Study Questions: A Nanobody for a DUF596 Domain Protein

The target is a DUF596 domain-containing protein from Gammaproteobacteria; DUF marks a domain of unknown function. The sequence shown may be one domain of a longer protein.

Target sequence: MHPAEFSFADRREIFFWALTRLLKEGRIKLAKHGKFLEGSVDEQVERFRQAFPKTEEEMEDGIWFFDESCPGGAVWVLEDGSLEWT

The binder is a nanobody of 124 residues, a single antibody domain that reaches its target mainly through three loops, CDR1, CDR2 and CDR3.

Starting binder sequence: QVQLQQSGGGLVQAGGSLRLSCAASGRTFSILAVGWFRQAPGKEREFVGGILLLGGKTTYADSVRGRFTISRDDAKATVYLQMNSLKPEDTAVYYCATGLLVFISTRPESYDIWGQGTQVTVSS

Residues are numbered sequentially along each chain as shown, not by an antibody scheme. The structures here are modelled and the outcomes are computed; no binding measurement supports either.

The site on the target combines helices, strands and loops. Its helices offer greasy side chains such as Phe8, Ile14, Phe15, Ala18, Leu19, Leu22 and Phe65, with Arg11 and Glu56 adding charge. Its strands contribute Trp76, Leu78 and Glu84. Met1, His2, Pro3 and Phe6 lie in the loop at the start of the chain. In the starting model, CDR1 meets Phe6, Ile14 and Phe15, CDR2 reaches Phe8, Phe15, Phe52 and Phe65, and CDR3 spans the surface from Trp17 to Trp76 and Glu84.

Each design below is compared with the reference, meaning the best design so far. The first reference is the starting binder, and an edit is carried forward only when the text says so.

Design 1. Verdict on p.Ser105Pro, an edit in CDR3?

Prediction: Detrimental, by a wide margin; the reference stays. In the reference, the binder's Ser105 rests against Trp76 of the target. The model cannot place Pro105 with confidence, so no replacement contact can be claimed. A likely reason is that proline stiffens the backbone and cannot offer a backbone N-H, which may disturb the loop.

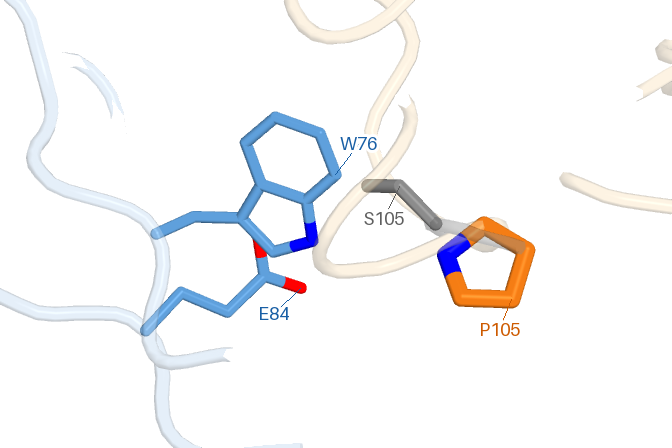
Close-up of p.Ser105Pro laid onto the earlier design's pose, with the old side chain in gray, the new one in orange, and target residues Trp76 and Glu84 in blue. The close-ups each come from a single predicted structure, whose polar contacts are dashed; the text counts only contacts that most of the models share.

Design 2. Does p.Phe29Asp, in CDR1, strengthen how the binder holds onto the target?

Prediction: No, binding gets much weaker, and the reference is unchanged. Phe29 of the binder sits against the target's Phe6 and Ile14, two nonpolar partners. Asp29 has no dependable position in the model. The plausible inference is that a small, negatively charged side chain is a poor substitute for an aromatic ring in such greasy company.

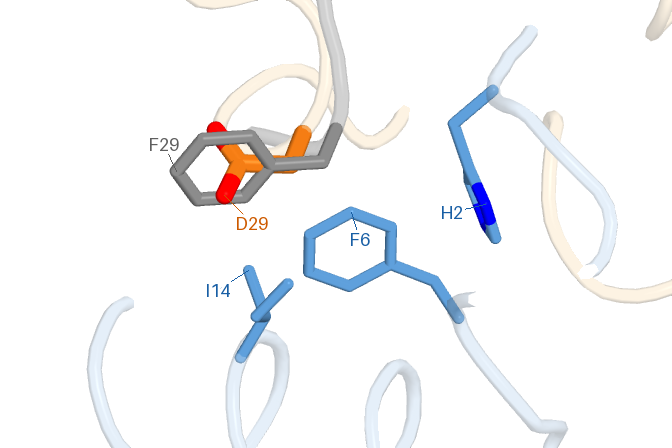
Close-up of p.Phe29Asp laid onto the earlier design's pose, with target residues His2, Phe6 and Ile14.

Design 3. Is this binder a worse binder after p.Phe29Leu in CDR1 and p.Leu52Arg in CDR2 than the reference is?

Prediction: Yes, it binds worse, so neither edit is kept. Before the change, Phe29 touches the target's Phe6 and Ile14, while Leu52 lies against its Phe65. Neither new side chain is placed reliably. Putting a charged arginine where leucine met Phe65 may contribute to the loss, but the edits arrive together and their effects cannot be separated.

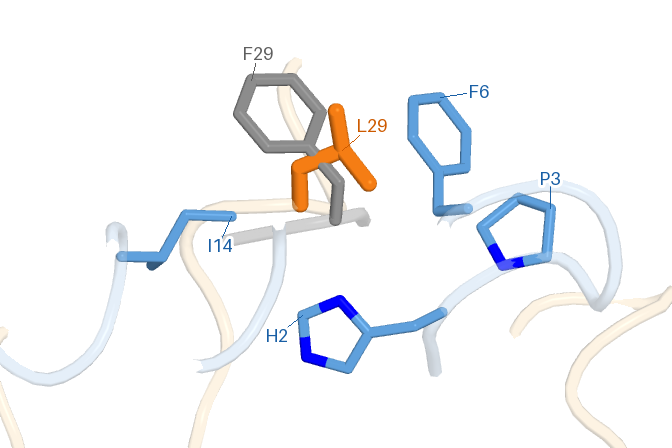
Close-up of p.Phe29Leu, with target residues His2, Pro3, Phe6 and Ile14.

Design 4. Does p.Ile31Met, in CDR1, render the binder less effective at binding the target?

Prediction: No; it is about equally effective, and the reference stands. Neither Ile31 nor Met31 makes a lasting contact with the target here. Elsewhere, the binder's Arg72 is no longer listed close to the target's Arg11, a pairing of like charges, yet no overall benefit is predicted. The small effect probably reflects the exchange of one nonpolar side chain for another where little contact is at stake.

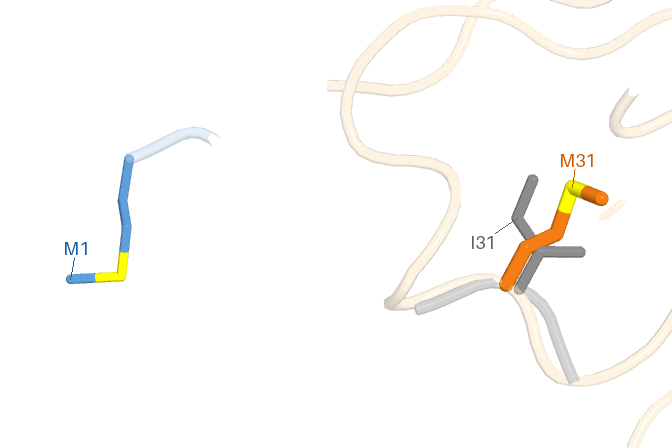
Close-up of p.Ile31Met, with target residue Met1.

Design 5. Does p.Lys57Arg, in CDR2, make the binder–target association less stable?

Prediction: No, stability is about the same, and the edit is not carried forward. Lys57 shares a backbone-to-backbone hydrogen bond with the target's Asp61 and rests on Gly62. Arg57 keeps the Gly62 contact and adds Phe66, but that hydrogen bond is no longer seen. Away from the edit, the binder's Ala24 gains contact with Met1. Both side chains are long and positively charged, which may be why the swap is tolerated.

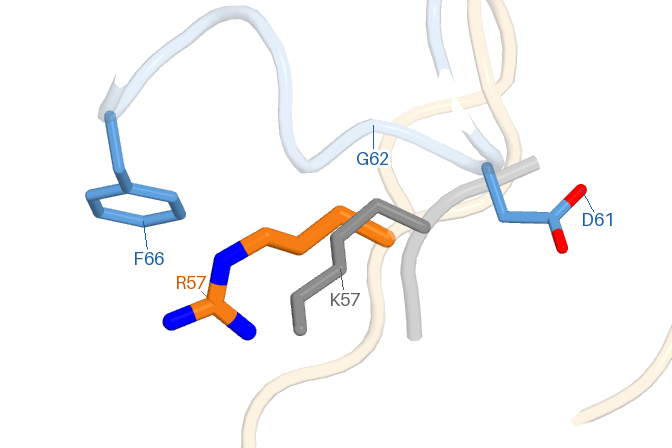
Close-up of p.Lys57Arg, with target residues Asp61, Gly62 and Phe66.

Design 6. Verdict on p.Leu53Arg, in CDR2?

Prediction: Detrimental; the reference is retained. Leu53 of the binder makes only slight contact with the target's Arg11 and Glu56. Arg53 cannot be positioned with confidence, so its actual partners are unknown. One possible cost is a second positive charge brought near Arg11, although Glu56 could in principle offset it.

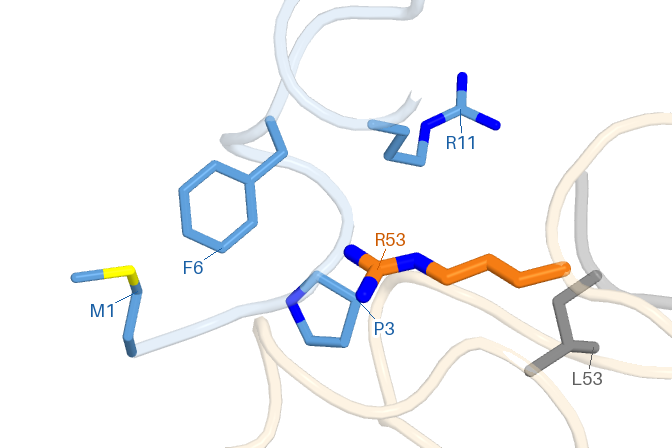
Close-up of p.Leu53Arg, with target residues Met1, Pro3, Phe6 and Arg11.

Design 7. Does p.Leu52Gly, in CDR2, strengthen how the binder holds onto the target?

Prediction: No, binding gets much weaker, and Leu52 remains in the reference. That leucine lies against Phe65 on a target helix. With glycine there is no side chain left to fill the space, and the model gives no trustworthy placement for the residue. Losing nonpolar bulk beside Phe65 is the simplest inference, perhaps along with added backbone flexibility.

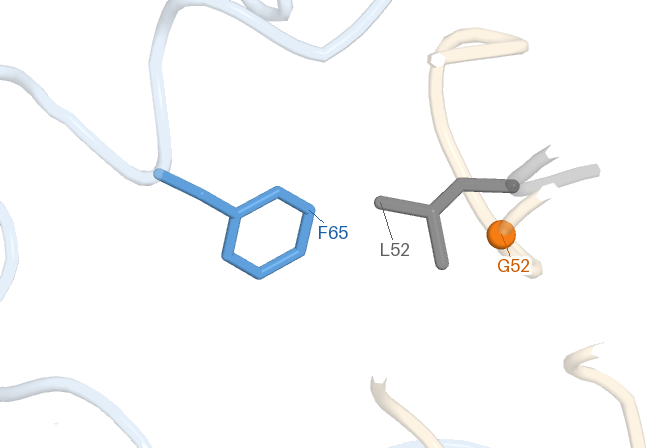
Close-up of p.Leu52Gly, with target residue Phe65.

Design 8. Is this binder a worse binder after p.Leu101Arg, in CDR3, than the reference is?

Prediction: Yes, it binds far worse, and the edit is dropped. Leu101 of the binder meets Trp76, a large aromatic residue on a target strand. The position of Arg101 is not resolved confidently, so any new partner would be guesswork. The likely problem is replacing a nonpolar side chain with a charged one that pays more to leave water.

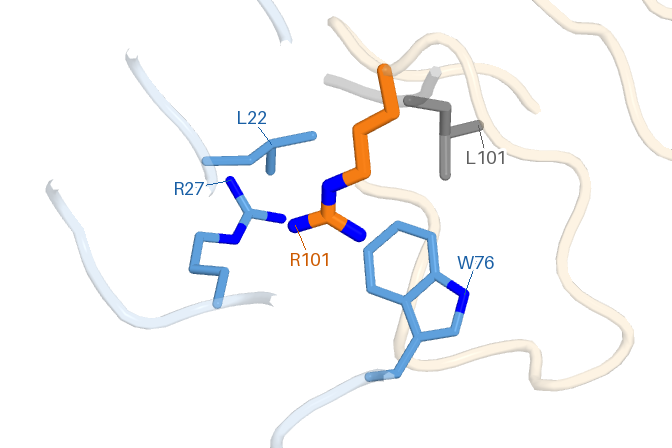
Close-up of p.Leu101Arg laid onto the earlier design's pose, with target residues Leu22, Arg27 and Trp76.

Design 9. Do p.Phe29Gln and p.Leu32Ile, both in CDR1, render the binder less effective at binding the target?

Prediction: Yes, much less effective; both are left behind. In the reference, Phe29 touches the target's Phe6 and Ile14, and Leu32 touches Ile14 and Phe15. Neither Gln29 nor Ile32 has a reliable modelled position. Polar glutamine seems ill suited to the greasy surroundings of residue 29, but this design cannot show how much of the loss belongs to either edit.

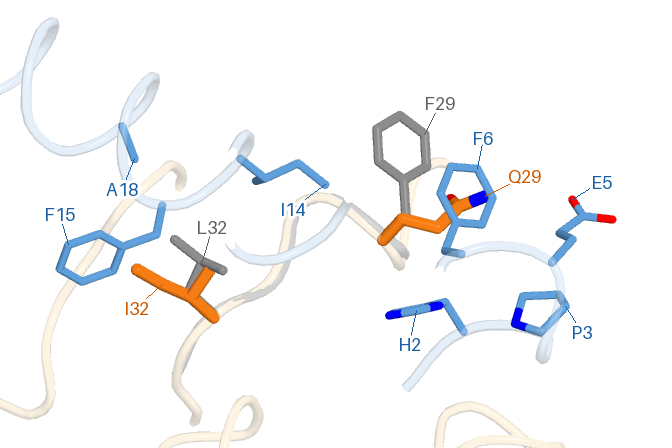
Close-up of p.Phe29Gln and p.Leu32Ile laid onto the earlier design's pose, with target residues including Phe6, Ile14 and Phe15.

Design 10. Does p.Gly55Asn, in CDR2, make the binder–target association less stable?

Prediction: Yes, the association becomes less stable, and Gly55 is kept. The glycine comes only lightly into contact with the target's Glu56, Met59, Asp61 and Gly62. Asparagine adds a polar side chain, but the model does not settle on where it goes. The contacts therefore do not explain the loss.

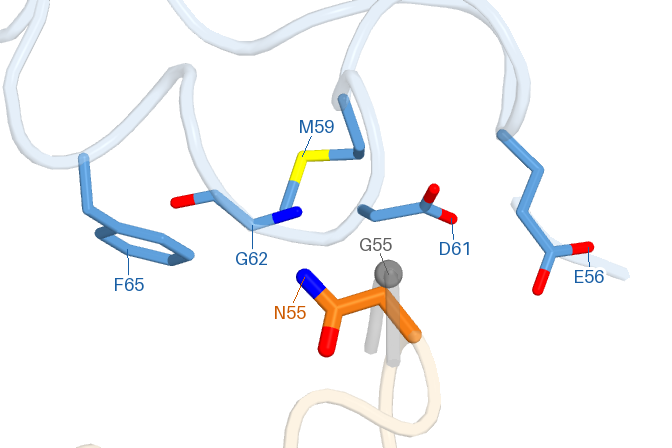
Close-up of p.Gly55Asn, with target residues Glu56, Met59, Asp61, Gly62 and Phe65.

Design 11. Verdict on p.Gly55Val, at the same CDR2 position?

Prediction: Neutral; the reference still has Gly55. Where glycine made slight contact, Val55 rests firmly on the target's Met59, Asp61 and Gly62. Elsewhere, the binder's Ala24 reaches Met1, its Phe29 reaches Pro3, and the backbone of its Leu53 hydrogen-bonds to His2. Against that, Leu32 loses Phe15. These gains and losses may roughly cancel, which would fit the flat result.

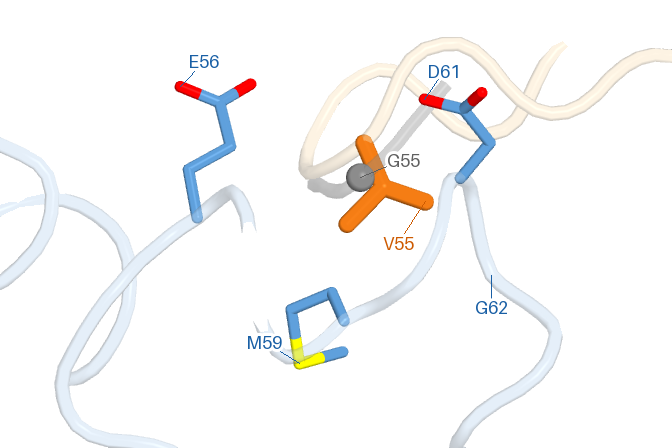
Close-up of p.Gly55Val, with target residues Glu56, Met59, Asp61 and Gly62.

Design 12. Does p.Arg107His, in CDR3, strengthen how the binder holds onto the target?

Prediction: Yes, it strengthens binding, so His107 enters the reference. Arg107 lies against the target's Leu78 and Glu84. His107 keeps both neighbors and gains a hydrogen bond to Glu84, which may account for part of the improvement. At the other end of the interface, the binder's Ala24 and Ile31 now touch Met1, and its Asp74 hydrogen-bonds to His2.

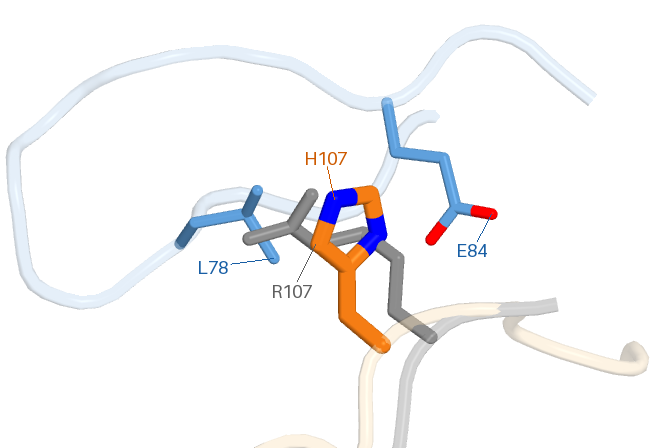
Close-up of p.Arg107His, with target residues Leu78 and Glu84.

Design 13. Is this binder a worse binder after p.Leu53Trp, in CDR2, than the reference is?

Prediction: Yes, it binds worse, and Leu53 stays. In the current reference, Leu53 rests on the target's Met1; Trp53 rests on Arg11 instead. The backbones of the binder's Phe29 and Ile31 gain hydrogen bonds to Arg11. However, Ala24 and Ile31 lose Met1, as does the side chain of Asp74, which had bonded to its backbone. The bulk of tryptophan may be what costs the binder its contacts around Met1.

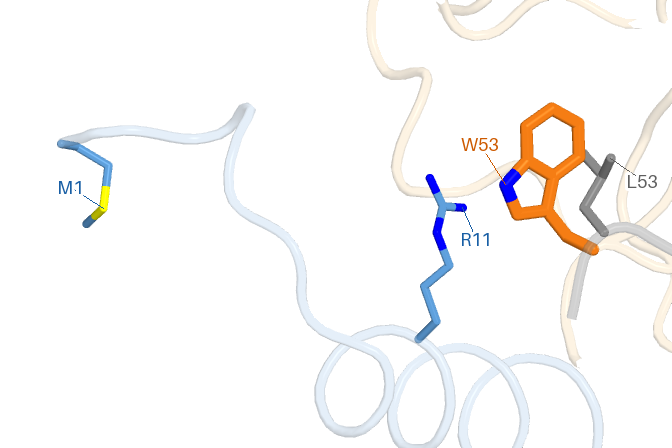
Close-up of p.Leu53Trp, with target residues Met1 and Arg11.

Design 14. Do p.Phe29Ile in CDR1 and p.Leu52Met in CDR2 render the binder less effective at binding the target?

Prediction: No, more effective; both edits join His107 in the reference. Ile29 keeps Phe29's contacts with the target's Phe6 and Ile14 but gives up Pro3. Met52 sits squarely against Phe65, which Leu52 had only grazed. The binder's Phe103 also gains Phe15, while Asp74 no longer rests on Met1. Both new side chains are nonpolar, in keeping with their partners, but the credit cannot be divided between them.

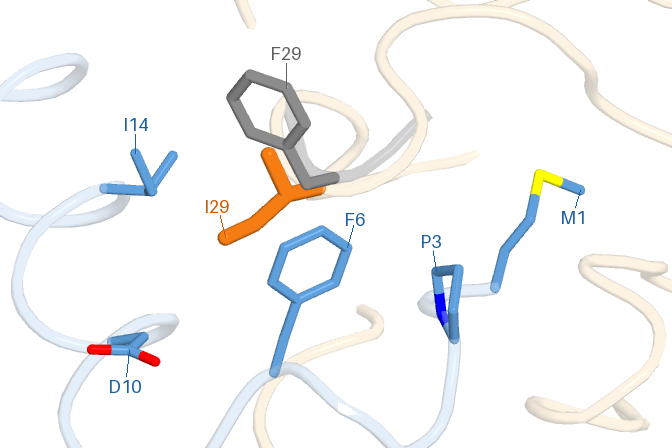
Close-up of p.Phe29Ile, with target residues Met1, Pro3, Phe6, Asp10 and Ile14.

Design 15. Does p.Val102Pro, in CDR3, make the binder–target association less stable?

Prediction: No, stability is about the same, and Val102 is retained. Valine and proline both touch the target's Phe15, Ala18, Leu19 and Leu22. Other contacts fade: the binder's Val34 with Met1, the backbone bond between Lys57 and Asp61, and the backbone bond from Ser110 to Arg27. Proline is also compact and nonpolar, which probably helps it fit these partners.

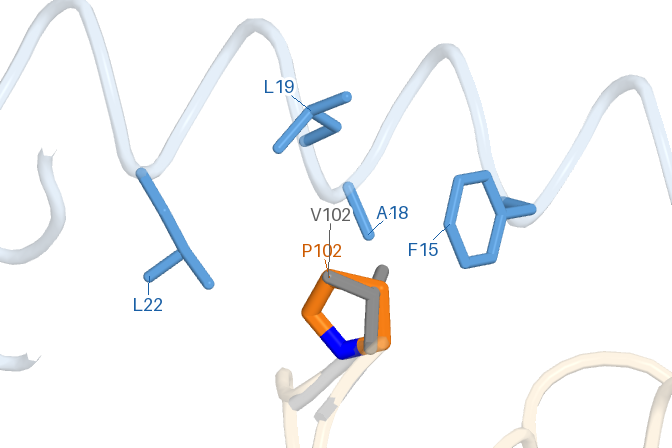
Close-up of p.Val102Pro, with target residues Phe15, Ala18, Leu19 and Leu22.

Design 16. Verdict on p.Val102Glu, at the same CDR3 position?

Prediction: Detrimental, by a wide margin; the reference does not change. Glu102 still touches the target's Phe15, Ala18 and Leu19 but loses Leu22. Its side chain gains a hydrogen bond to the backbone of Leu19, while the binder's Val34 loses Met1. The inference is that placing a negative charge among greasy side chains costs more than one hydrogen bond returns.

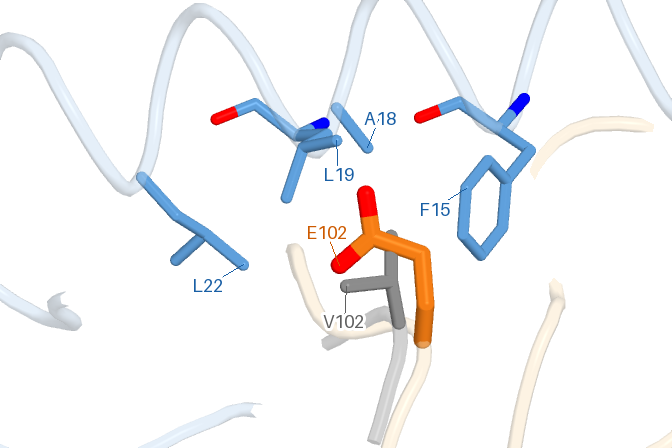
Close-up of p.Val102Glu, with target residues Phe15, Ala18, Leu19 and Leu22.

Design 17. Does p.Leu54Asn, in CDR2, strengthen how the binder holds onto the target?

Prediction: No, binding gets much weaker, and Leu54 remains. This leucine nestles among the target's Phe8, Arg11, Phe15 and Phe52. Asn54 has no reliably modelled position, so none of those contacts can be assumed to survive. Asparagine is polar, and it probably cannot repay the loss of a nonpolar side chain next to three phenylalanines.

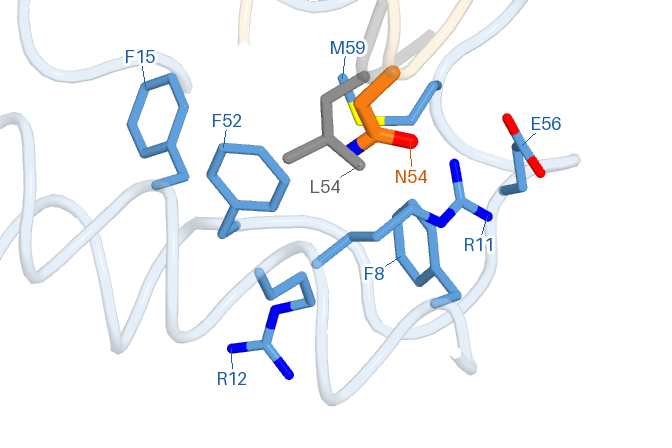
Close-up of p.Leu54Asn laid onto the earlier design's pose, with target residues including Phe8, Arg11, Phe15 and Phe52.

Design 18. Is this binder a worse binder after p.Ser110Val, in CDR3, than the reference is?

Prediction: No, it binds better, and Val110 is carried forward. The listed contacts are the same before and after: residue 110 rests on the target's Trp76, and its backbone hydrogen-bonds to Arg27. The contacts alone therefore do not explain the gain. Valine is more nonpolar than serine, which may suit the face of Trp76 better.

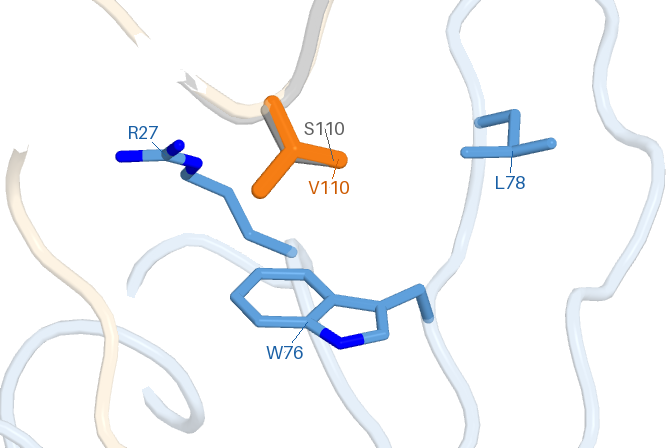
Close-up of p.Ser110Val, with target residues Arg27, Trp76 and Leu78.

Design 19. Does p.Val102Pro, now tried in the reference carrying Val110, render the binder less effective at binding the target?

Prediction: No; it is about equally effective, and Val102 stays. This time Pro102 keeps the target's Phe15 and Leu22 but loses Ala18 and Leu19. The binder's Leu54 gains Arg12, while the backbone of Val110 loses its hydrogen bond to Arg27. Proline's nonpolar character again seems adequate here, though it brings no predicted advantage.

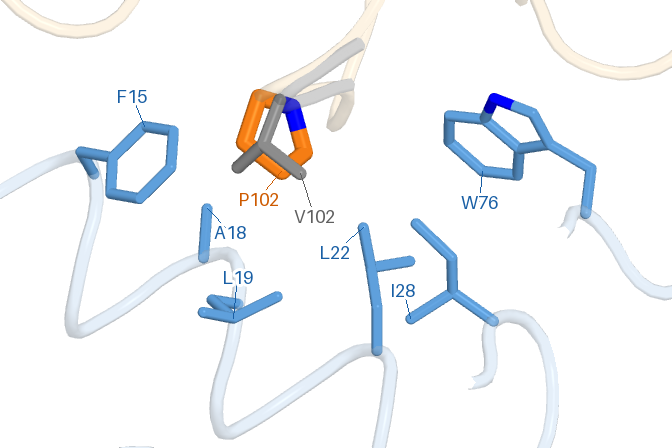
Close-up of p.Val102Pro in the later reference, with target residues including Phe15, Ala18, Leu19 and Leu22.

The best design overall is the reference left after Design 18. It differs from the starting binder by p.Phe29Ile, p.Leu52Met, p.Arg107His and p.Ser110Val, and it is predicted to bind far better than that start.

Final binder sequence: QVQLQQSGGGLVQAGGSLRLSCAASGRTISILAVGWFRQAPGKEREFVGGIMLLGGKTTYADSVRGRFTISRDDAKATVYLQMNSLKPEDTAVYYCATGLLVFISTHPEVYDIWGQGTQVTVSS

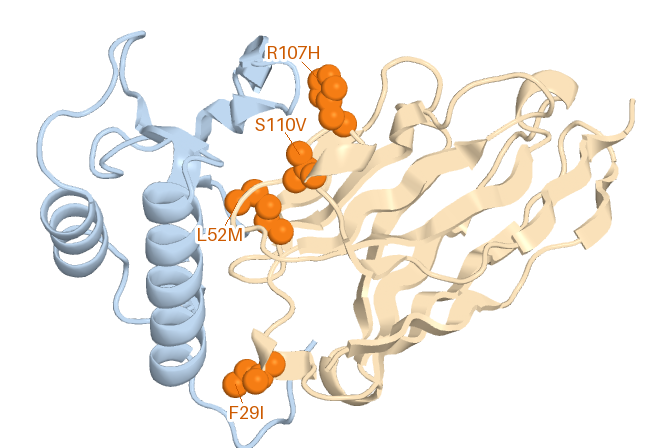
The whole final complex, with the target in pale blue, the binder in pale orange, and the side chains that differ from the start shown as orange spheres.

What does this target want from a binder? The predictions favor nonpolar side chains across the center of the interface. Leu54 should stay among Phe8, Phe15 and Phe52, and Leu101 should stay against Trp76; the polar or charged replacement tried at each is predicted to be very costly. Position 102 needs a compact nonpolar residue beside Phe15 and Leu22: valine and proline come out about equal, while glutamate fares far worse.

At position 52, a side chain with nonpolar reach toward Phe65 is favored. Glycine alone does great predicted harm, and methionine belongs to a successful pair. Position 29 appears to want a nonpolar partner for Phe6 and Ile14. Aspartate is strongly disfavored there, but the evidence for isoleucine, and against leucine and glutamine, comes only from paired edits.

At the edge near Glu84, histidine at 107 is favored over arginine, and valine at 110 is favored over serine beside Trp76. Leu53 is best left alone, since both arginine and tryptophan are predicted to weaken binding. Gly55 tolerates valine but not asparagine, and Ser105 should not become proline. Positions 31 and 57 accept the similar residues tried, with little predicted change.